Interviewer: The target is a LysR family transcriptional regulator from Bacteroidota, possibly one domain of it: MGSKLLSEEIKFNYKIWLSTADDKGILGDGKWQILKAIEEHGSLVAATKALGITYRRTWGDLKKIEEMVGFAILDKERGGKDGGKSSLTPEGKRLVEAFDQFHIKMDQHMEAAFIEFRRMVNTRK

The starting binder is a nanobody, numbered sequentially along its chain: EVQLVESGGGLVQPGGSLRLSCAASGSVSSVRIMAWYRQAPGKGRELVAGITSGGSTIYADSVKGRFTISRDNAKNTLYLQMNSLRPEDTAVYYCAFKIWNEGLNNFVTYWGQGTLVTVSS

The two are predicted to dock like this:
């Protein structure tokens, strides 16, 4: 009996992003990955090299995010090749950590919701 | 492909201790979040504890002060030290890693197979 339409091999995925009230995207999981890489590698240059993305475009994207949220995320604008650090500001670190905490809470709720969704698809009770 | 393997489950008396481990195999890139969940018979899966890449932790109220989550970044290994175990801690415990997946251009949660913890006299 093929009552298992949603087997254990099927899992769900989701994305979270912040936007302005007029639907301009601010920050999502992709940009979050970049911010974490800056924290891990100590500079924007090193982070972009590790991720295989361009420095110039990434700098521009992060500056747009700073404008939309109204605070600086990077505390060192000079990313000198010899050791200029583009580390996260205290506000940037707080944003990253808060978004990670948000993800933990959302993961918890989404897992519970998906279990019920699978149960409803696979059974009538 | 990433596989997570839990170990350390078993039968223990109330008040006892267990240490769970979860190791990732395969090539593991950026691991954003590691967490322990549990599922008791007839119940939904619930968060036990989570830890961020920055080391911040979250615990379910029911395990605070008794359980400690930790991670070893060099080994891509997650731990759960469970002390003062109670019968209501009986469940299958699952580890979960949220890892960047290039093919999907997104973070994806990978789950282990689960390890059974039974707390019973």
């Amino acid at each position: 009996m093929g009552s298992k339409l949603l087997s254990e091999e099927i899992k769900f995925n989701y994305k979270i992003w912040l936007s302005t009230a007029d639907d301009k995207g601010i920050l999502g999981d992709g940009k979050w990955q970049i911010l974490k890489a800056i924290e891990e590698h100590g500079s924007l240059v090193a982070a972009t090299k590790a991720l295989g993305i361009t420095y110039r475009r990434t700098w521009g994207d992060l500056k747009k995010i700073e404008e939309m949220v109204g605070f600086a995320i990077l505390d060192k604008e000079r990313g000198g090749k010899d050791g200029g650090k583009s580390s996260l500001t205290p506000e940037g670190k707080r944003l990253v950590e808060a978004f990670d905490q948000f993800h933990i809470k959302m993961d918890q709720h989404m897992e519970a919701a998906f279990i019920e969704f699978r149960r409803m698809v696979n059974t009538r009770k | 492909e990433v596989q997570l393997v839990e170990s350390g489950g078993g039968l223990v008396q109330p008040g006892g201790s267990l240490r769970l481990s979860c190791a990732a195999s395969g090539s593991v890139s950026s691991v954003r979040i590691m967490a322990w969940y549990r599922q008791a018979p007839g119940k939904g899966r619930e968060l036990v504890a989570g830890i961020t890449s920055g080391g911040s932790t979250i615990y379910a109220d029911s395990v605070k002060g008794r359980f400690t989550i930790s991670r070893d970044n060099a080994k891509n290994t997650l731990y759960l030290q469970m002390n003062s175990l109670r019968p209501e801690d009986t469940a299958v415990y699952y580890c979960a890693f949220k890892i960047w997946n290039e093919g999907l251009n997104n973070f994806v949660t990978y789950w282990g197979q689960g390890t059974l913890v039974t707390v019973s006299s």

How does it sit?

Designer: Every structure and outcome here is computed, and nothing is measured. The nanobody lies mainly against the target's helices. In CDR1, R32 rests on target W32, and I33 on target H103 and I104. In CDR2, T52 and S56 hydrogen-bond to target E97, and S53 to target K36. In CDR3, K98 forms a salt bridge with target D107, W100 and F107 lean on target Q33, and N106 reaches the target's loop at Y14 and K15. Framework residues meet target Q108 and E111. Each variant carries swaps in the binder and is compared with the reference, the best design so far.

Interviewer: Does the binder bind better with G50W and N105Y?

Designer: No, the prediction is worse. G50 in CDR2 only grazes target I104, and N105 in CDR3 only brushes target K15. With both turned into large aromatics, no reliable pose emerges. Crowding is plausible, but either swap could be responsible.

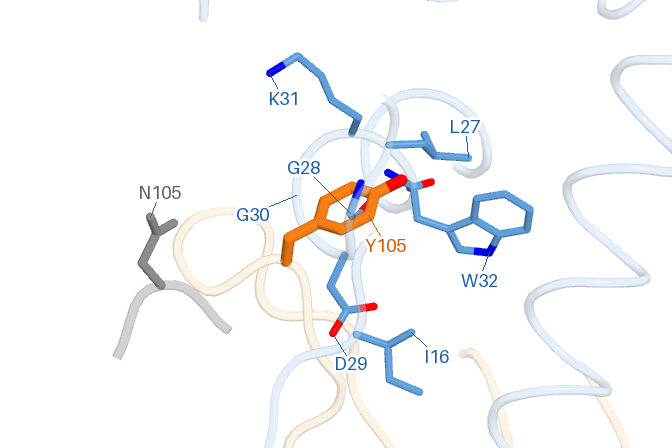
N105Y on the reference pose near target D29 to W32, with the old side chain gray, the new one orange and target residues blue. Dashes in these pictures mark polar contacts in a single prediction; some don't hold up in repeat predictions, and the text doesn't count them.

Interviewer: Rate G50S with F107S as positive, negative or null for affinity.

Designer: Strongly negative, most likely, and the binder finds no convincing placement. Serine adds a side chain beside target I104 at one position and removes the ring lying against target Q33 at the other. Their effects can't be separated.

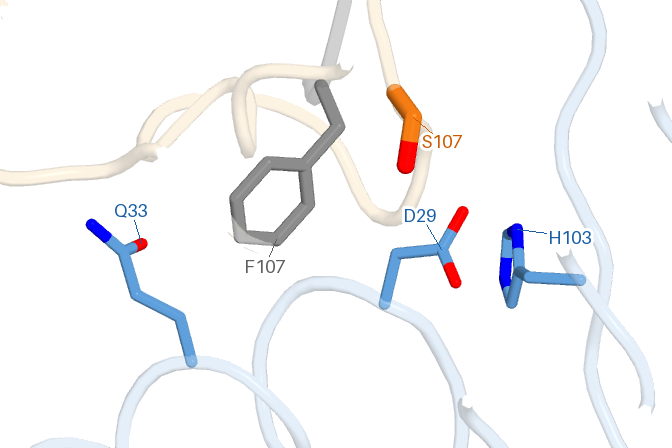
F107S on the reference pose, with target D29, Q33 and H103.

Interviewer: Quick check on R32A: gain, loss or wash?

Designer: A predicted gain, and it becomes the reference. Alanine keeps the contact with target W32 and adds one with target K36, although binder K98 loses its hydrogen bond to target H103. A small side chain may let CDR1 settle closer.

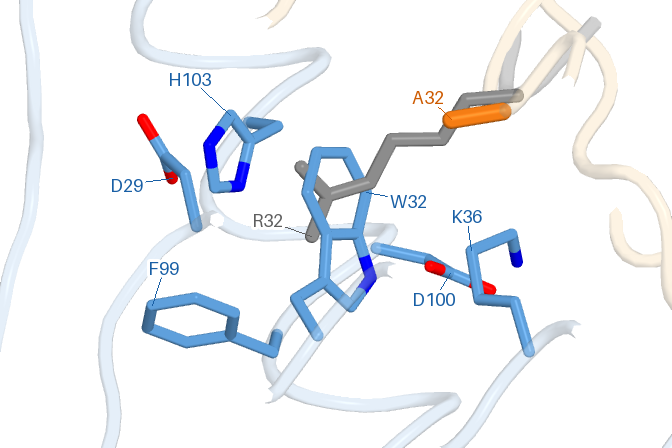
R32A with target W32, K36, D100 and H103.

Interviewer: If a variant with S53T, G103E and N105G were built, would it beat the reference?

Designer: Probably not; they'd be about even, so the reference stays. Threonine keeps serine's hydrogen bond to target K36, which binder A32 now also bonds through its backbone. The two CDR3 positions make no lasting target contact before or after.

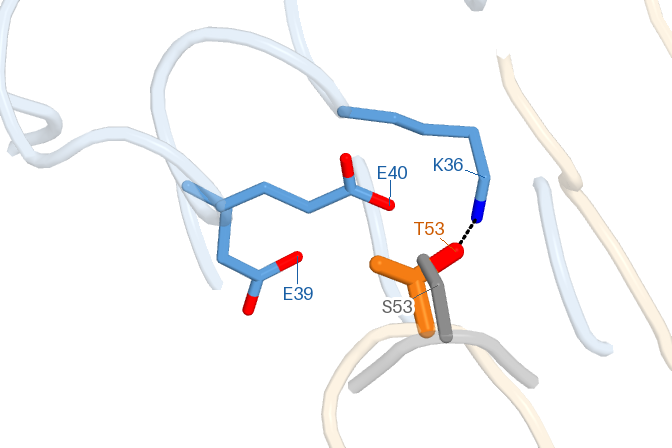
S53T with target K36, E39 and E40.

Interviewer: Characterise the effect of K98N.

Designer: Very unfavourable: predicted binding suffers badly. The lysine lies along target W32 and H103 and pairs its positive charge with target D107. Asparagine is shorter and neutral, and leaves no dependable pose. Since this swap stands alone, I infer that the lysine's reach, charge or both anchor the interface.

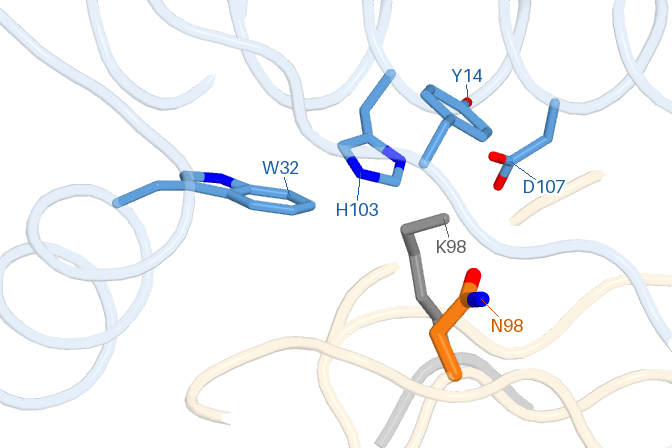
K98N with target W32, H103 and D107.

Interviewer: Do I33L, S53E and K98L together tend to improve or spoil binding?

Designer: They're predicted to spoil it severely, with no trustworthy pose. Leucine at 98 cannot form the salt bridge, which fits the asparagine result. But I33L also reshapes a side chain against target W32, H103 and I104, and S53E replaces the hydroxyl bonded to target K36, so any of them could contribute.

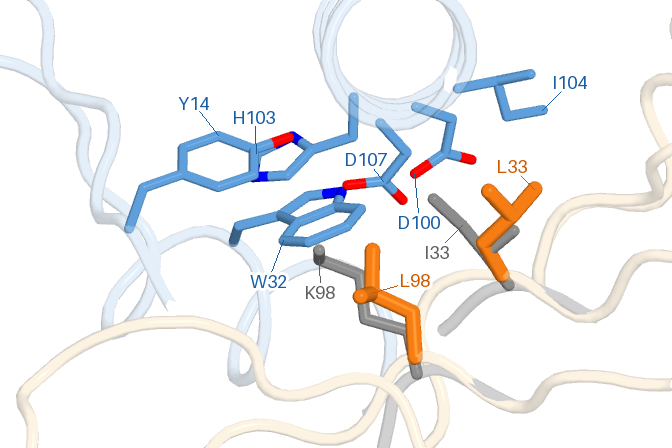
I33L and K98L on the reference pose, with target W32, H103, I104 and D107.

Interviewer: Is binding better with I33Y and S53T?

Designer: No, it's predicted to be about the same, and neither is kept. Tyrosine retains target H103 and I104, gives up target W32, and hydrogen-bonds to target D107. T53 still holds target K36, and binder N105 gains a backbone bond to target K15. However, binder R45 loses its salt bridge to target E111, and binder K98 comes off target W32 and H103. The gains and losses may cancel.

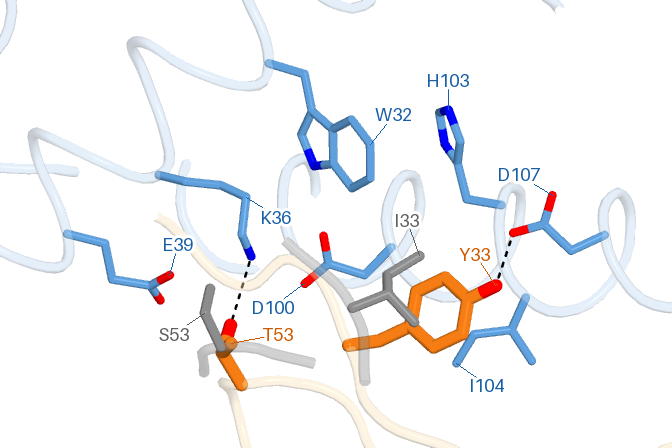
I33Y and S53T with target K36, H103, I104 and D107.

Interviewer: How would you rate S53T alone for affinity?

Designer: Null, most likely, so the reference stands. Both side chains offer a hydroxyl to target K36, and threonine's extra methyl finds no new contact.

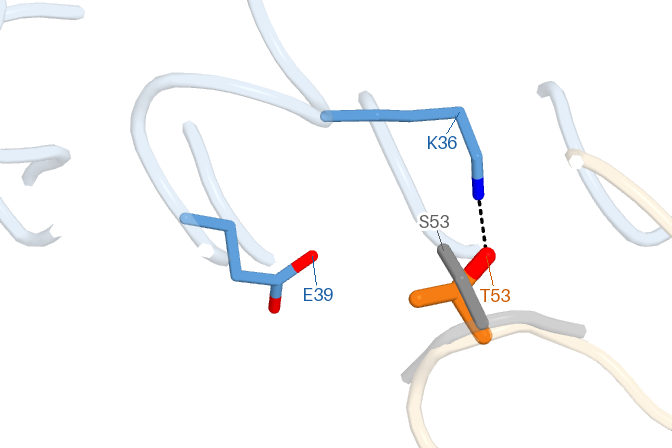
S53T with target K36 and E39.

Interviewer: G50R with I58M: gain, loss or wash?

Designer: A large predicted loss, without a credible pose. In CDR2, I58 rests on target I104 and K105, and G50 just skims that same I104. A long, charged arginine may not fit there, though trading branched isoleucine for flexible methionine could also disturb the patch.

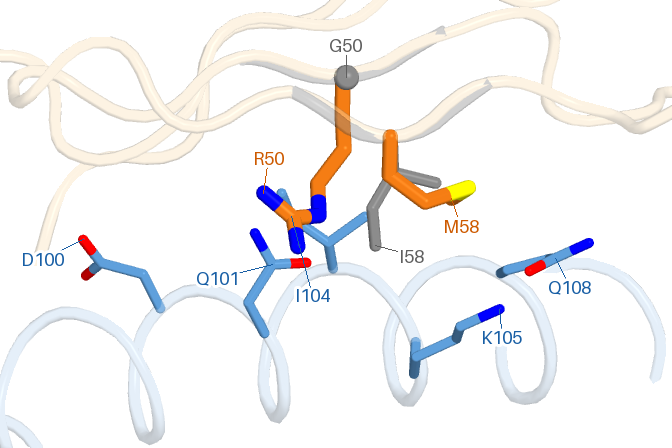
I58M and G50R on the reference pose, with target Q101, I104 and K105.

Interviewer: Would a variant with S30G, G50K and F107Y beat the reference?

Designer: Probably not; it should fall far short, and its placement is unresolved. S30 in CDR1 only brushes target Q33 and L51, while F107 sits against target W32 and Q33, where tyrosine would add a hydroxyl. Every variant replacing G50 has fared worse, suggesting little room there, but each also carries other swaps.

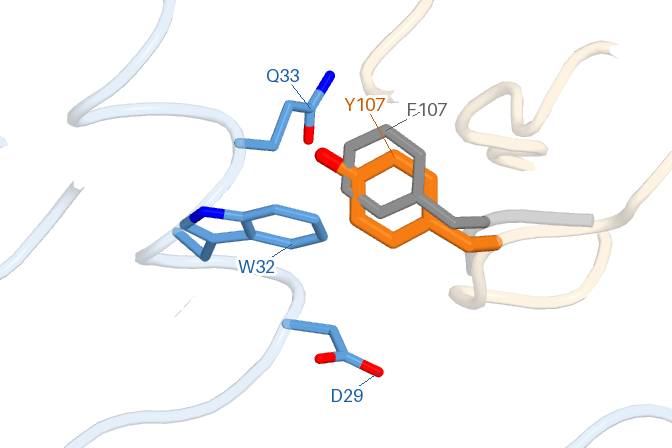
F107Y with target D29, W32 and Q33.

Interviewer: What is the effect of I33Y with N106L?

Designer: Favourable: modelled binding improves, and both enter the reference. Y33 again bonds to target D107, with the same losses at binder R45 and K98. Leucine gives up asparagine's bond to the backbone of target Y14 but lies against target K15 and D29. Binder W100 now touches that D29 too, and binder F107 bonds to it through the backbone. Since I33Y with S53T made no difference, this closer CDR3 fit may be what helps, though N106L is never seen alone.

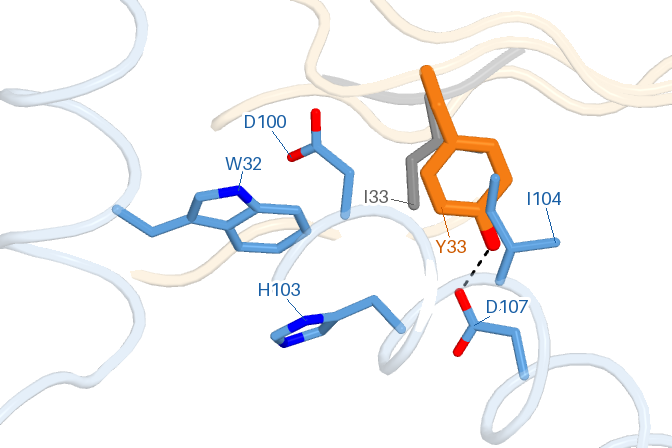
I33Y with target H103, I104 and D107.

Interviewer: Does A32R tend to improve or spoil binding?

Designer: It tends to spoil it in the prediction, so alanine stays. The arginine forms salt bridges with target D29 and D100, hydrogen-bonds to target H103 and touches target W32 and F99. Yet it leaves target K36, binder L106 loses target D29, binder W100 loses target G30, and the framework contacts shift. Its bulk may disturb the surrounding fit by more than those bonds repay.

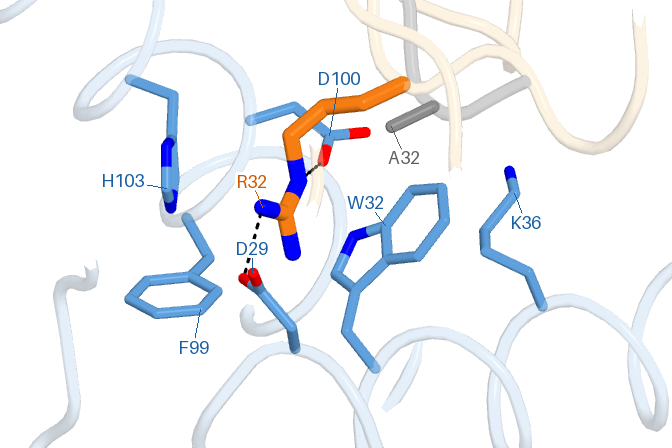
A32R with target D29, W32, D100 and H103.

Interviewer: Does the binder do better with S30I, S53T and S56N?

Designer: Yes, predicted binding is better, and all three join the reference. Where S30 hardly touched the target, isoleucine lays a hydrophobic side chain on target K36 and A37. T53 now nestles against target K36 and hydrogen-bonds to both it and target E39. N56 keeps the bond to target E97 while also packing against it, and binder I58 picks up target Q101. S53T alone was neutral earlier, but here the credit belongs to the set.

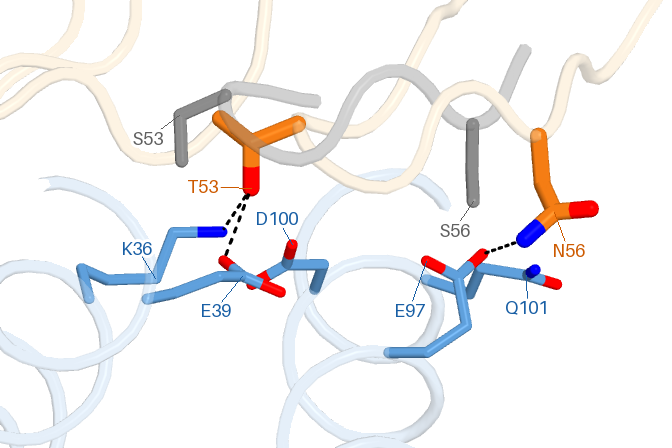
S53T and S56N with target K36, E39 and E97.

Interviewer: Is F107I positive, negative or null for affinity?

Designer: Negative, most likely, so phenylalanine stays. Isoleucine keeps the backbone bond to target D29 and the contact with target W32, but trades target Q33 for H103. Elsewhere some contacts appear, while binder A32 and T53 loosen their hold on target K36 and binder I58 leaves target Q101. The flat ring may seat the binder better than a branched chain.

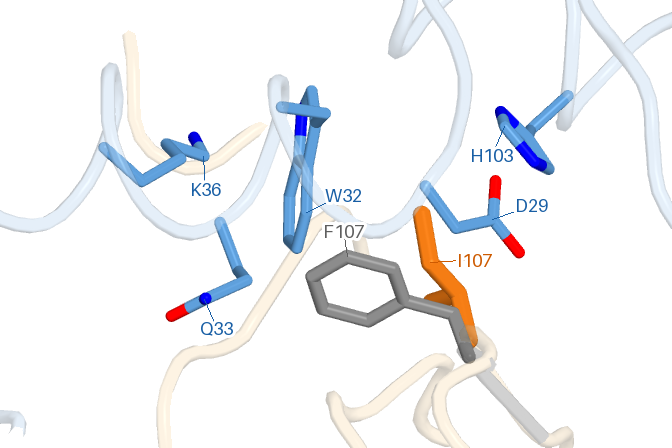
F107I with target D29, W32, Q33 and H103.

Interviewer: And A32L: gain, loss or wash?

Designer: A predicted loss, leaving the reference unchanged. Leucine keeps the backbone bond to target K36 and reaches target D100 and H103, but leaves target W32, while binder T53 no longer packs against target K36. With both leucine and arginine trailing alanine, size seems the likelier problem than charge.

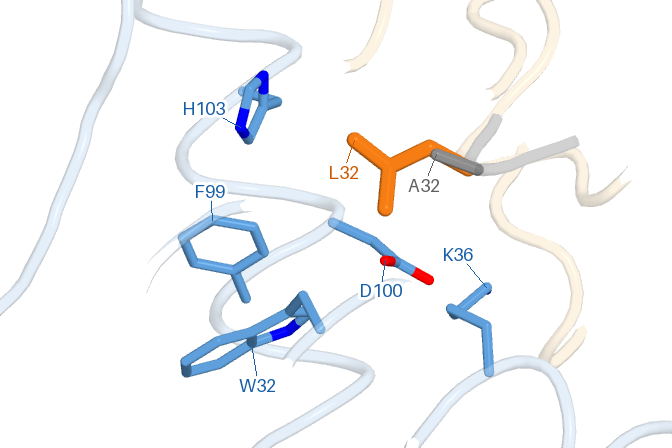
A32L with target W32, K36, D100 and H103.

Interviewer: Which design comes out best overall?

Designer: The one carrying S30I, R32A, I33Y, S53T, S56N and N106L. It is predicted to bind far better than the start, with a confidently modelled interface. Its sequence is: EVQLVESGGGLVQPGGSLRLSCAASGSVSIVAYMAWYRQAPGKGRELVAGITTGGNTIYADSVKGRFTISRDNAKNTLYLQMNSLRPEDTAVYYCAFKIWNEGLNLFVTYWGQGTLVTVSS

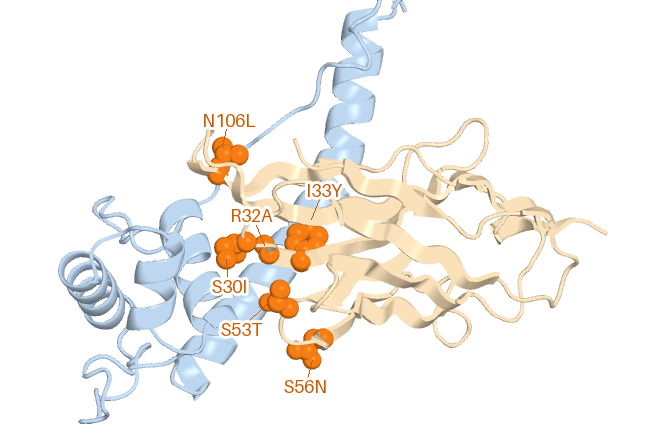
The whole final complex, with the target pale blue, the binder pale orange and the side chains that differ from the start as orange spheres.

Interviewer: What does this target want from a binder?

Designer: The clearest preferences in the predictions are lysine at binder position 98 to pair with target D107, a small alanine at 32 beside target W32 and K36, and phenylalanine at 107 against target D29, W32 and Q33.

In combination, they favour tyrosine at binder position 33 bonding to target D107, and hydrophobic side chains at 30 and 106, against target K36 and K15 respectively. They also favour small polar residues at binder positions 52, 53 and 56 for target K36, E39 and E97. Binder W100 on target Q33 and binder I58 on target I104 fill out the interface, though neither is probed alone.

They argue against removing the binder's lysine at 98, enlarging position 32 or replacing the ring at 107 with a branched chain, and more tentatively against any side chain at 50. Extra contacts from one residue are a poor guide when its neighbours lose theirs.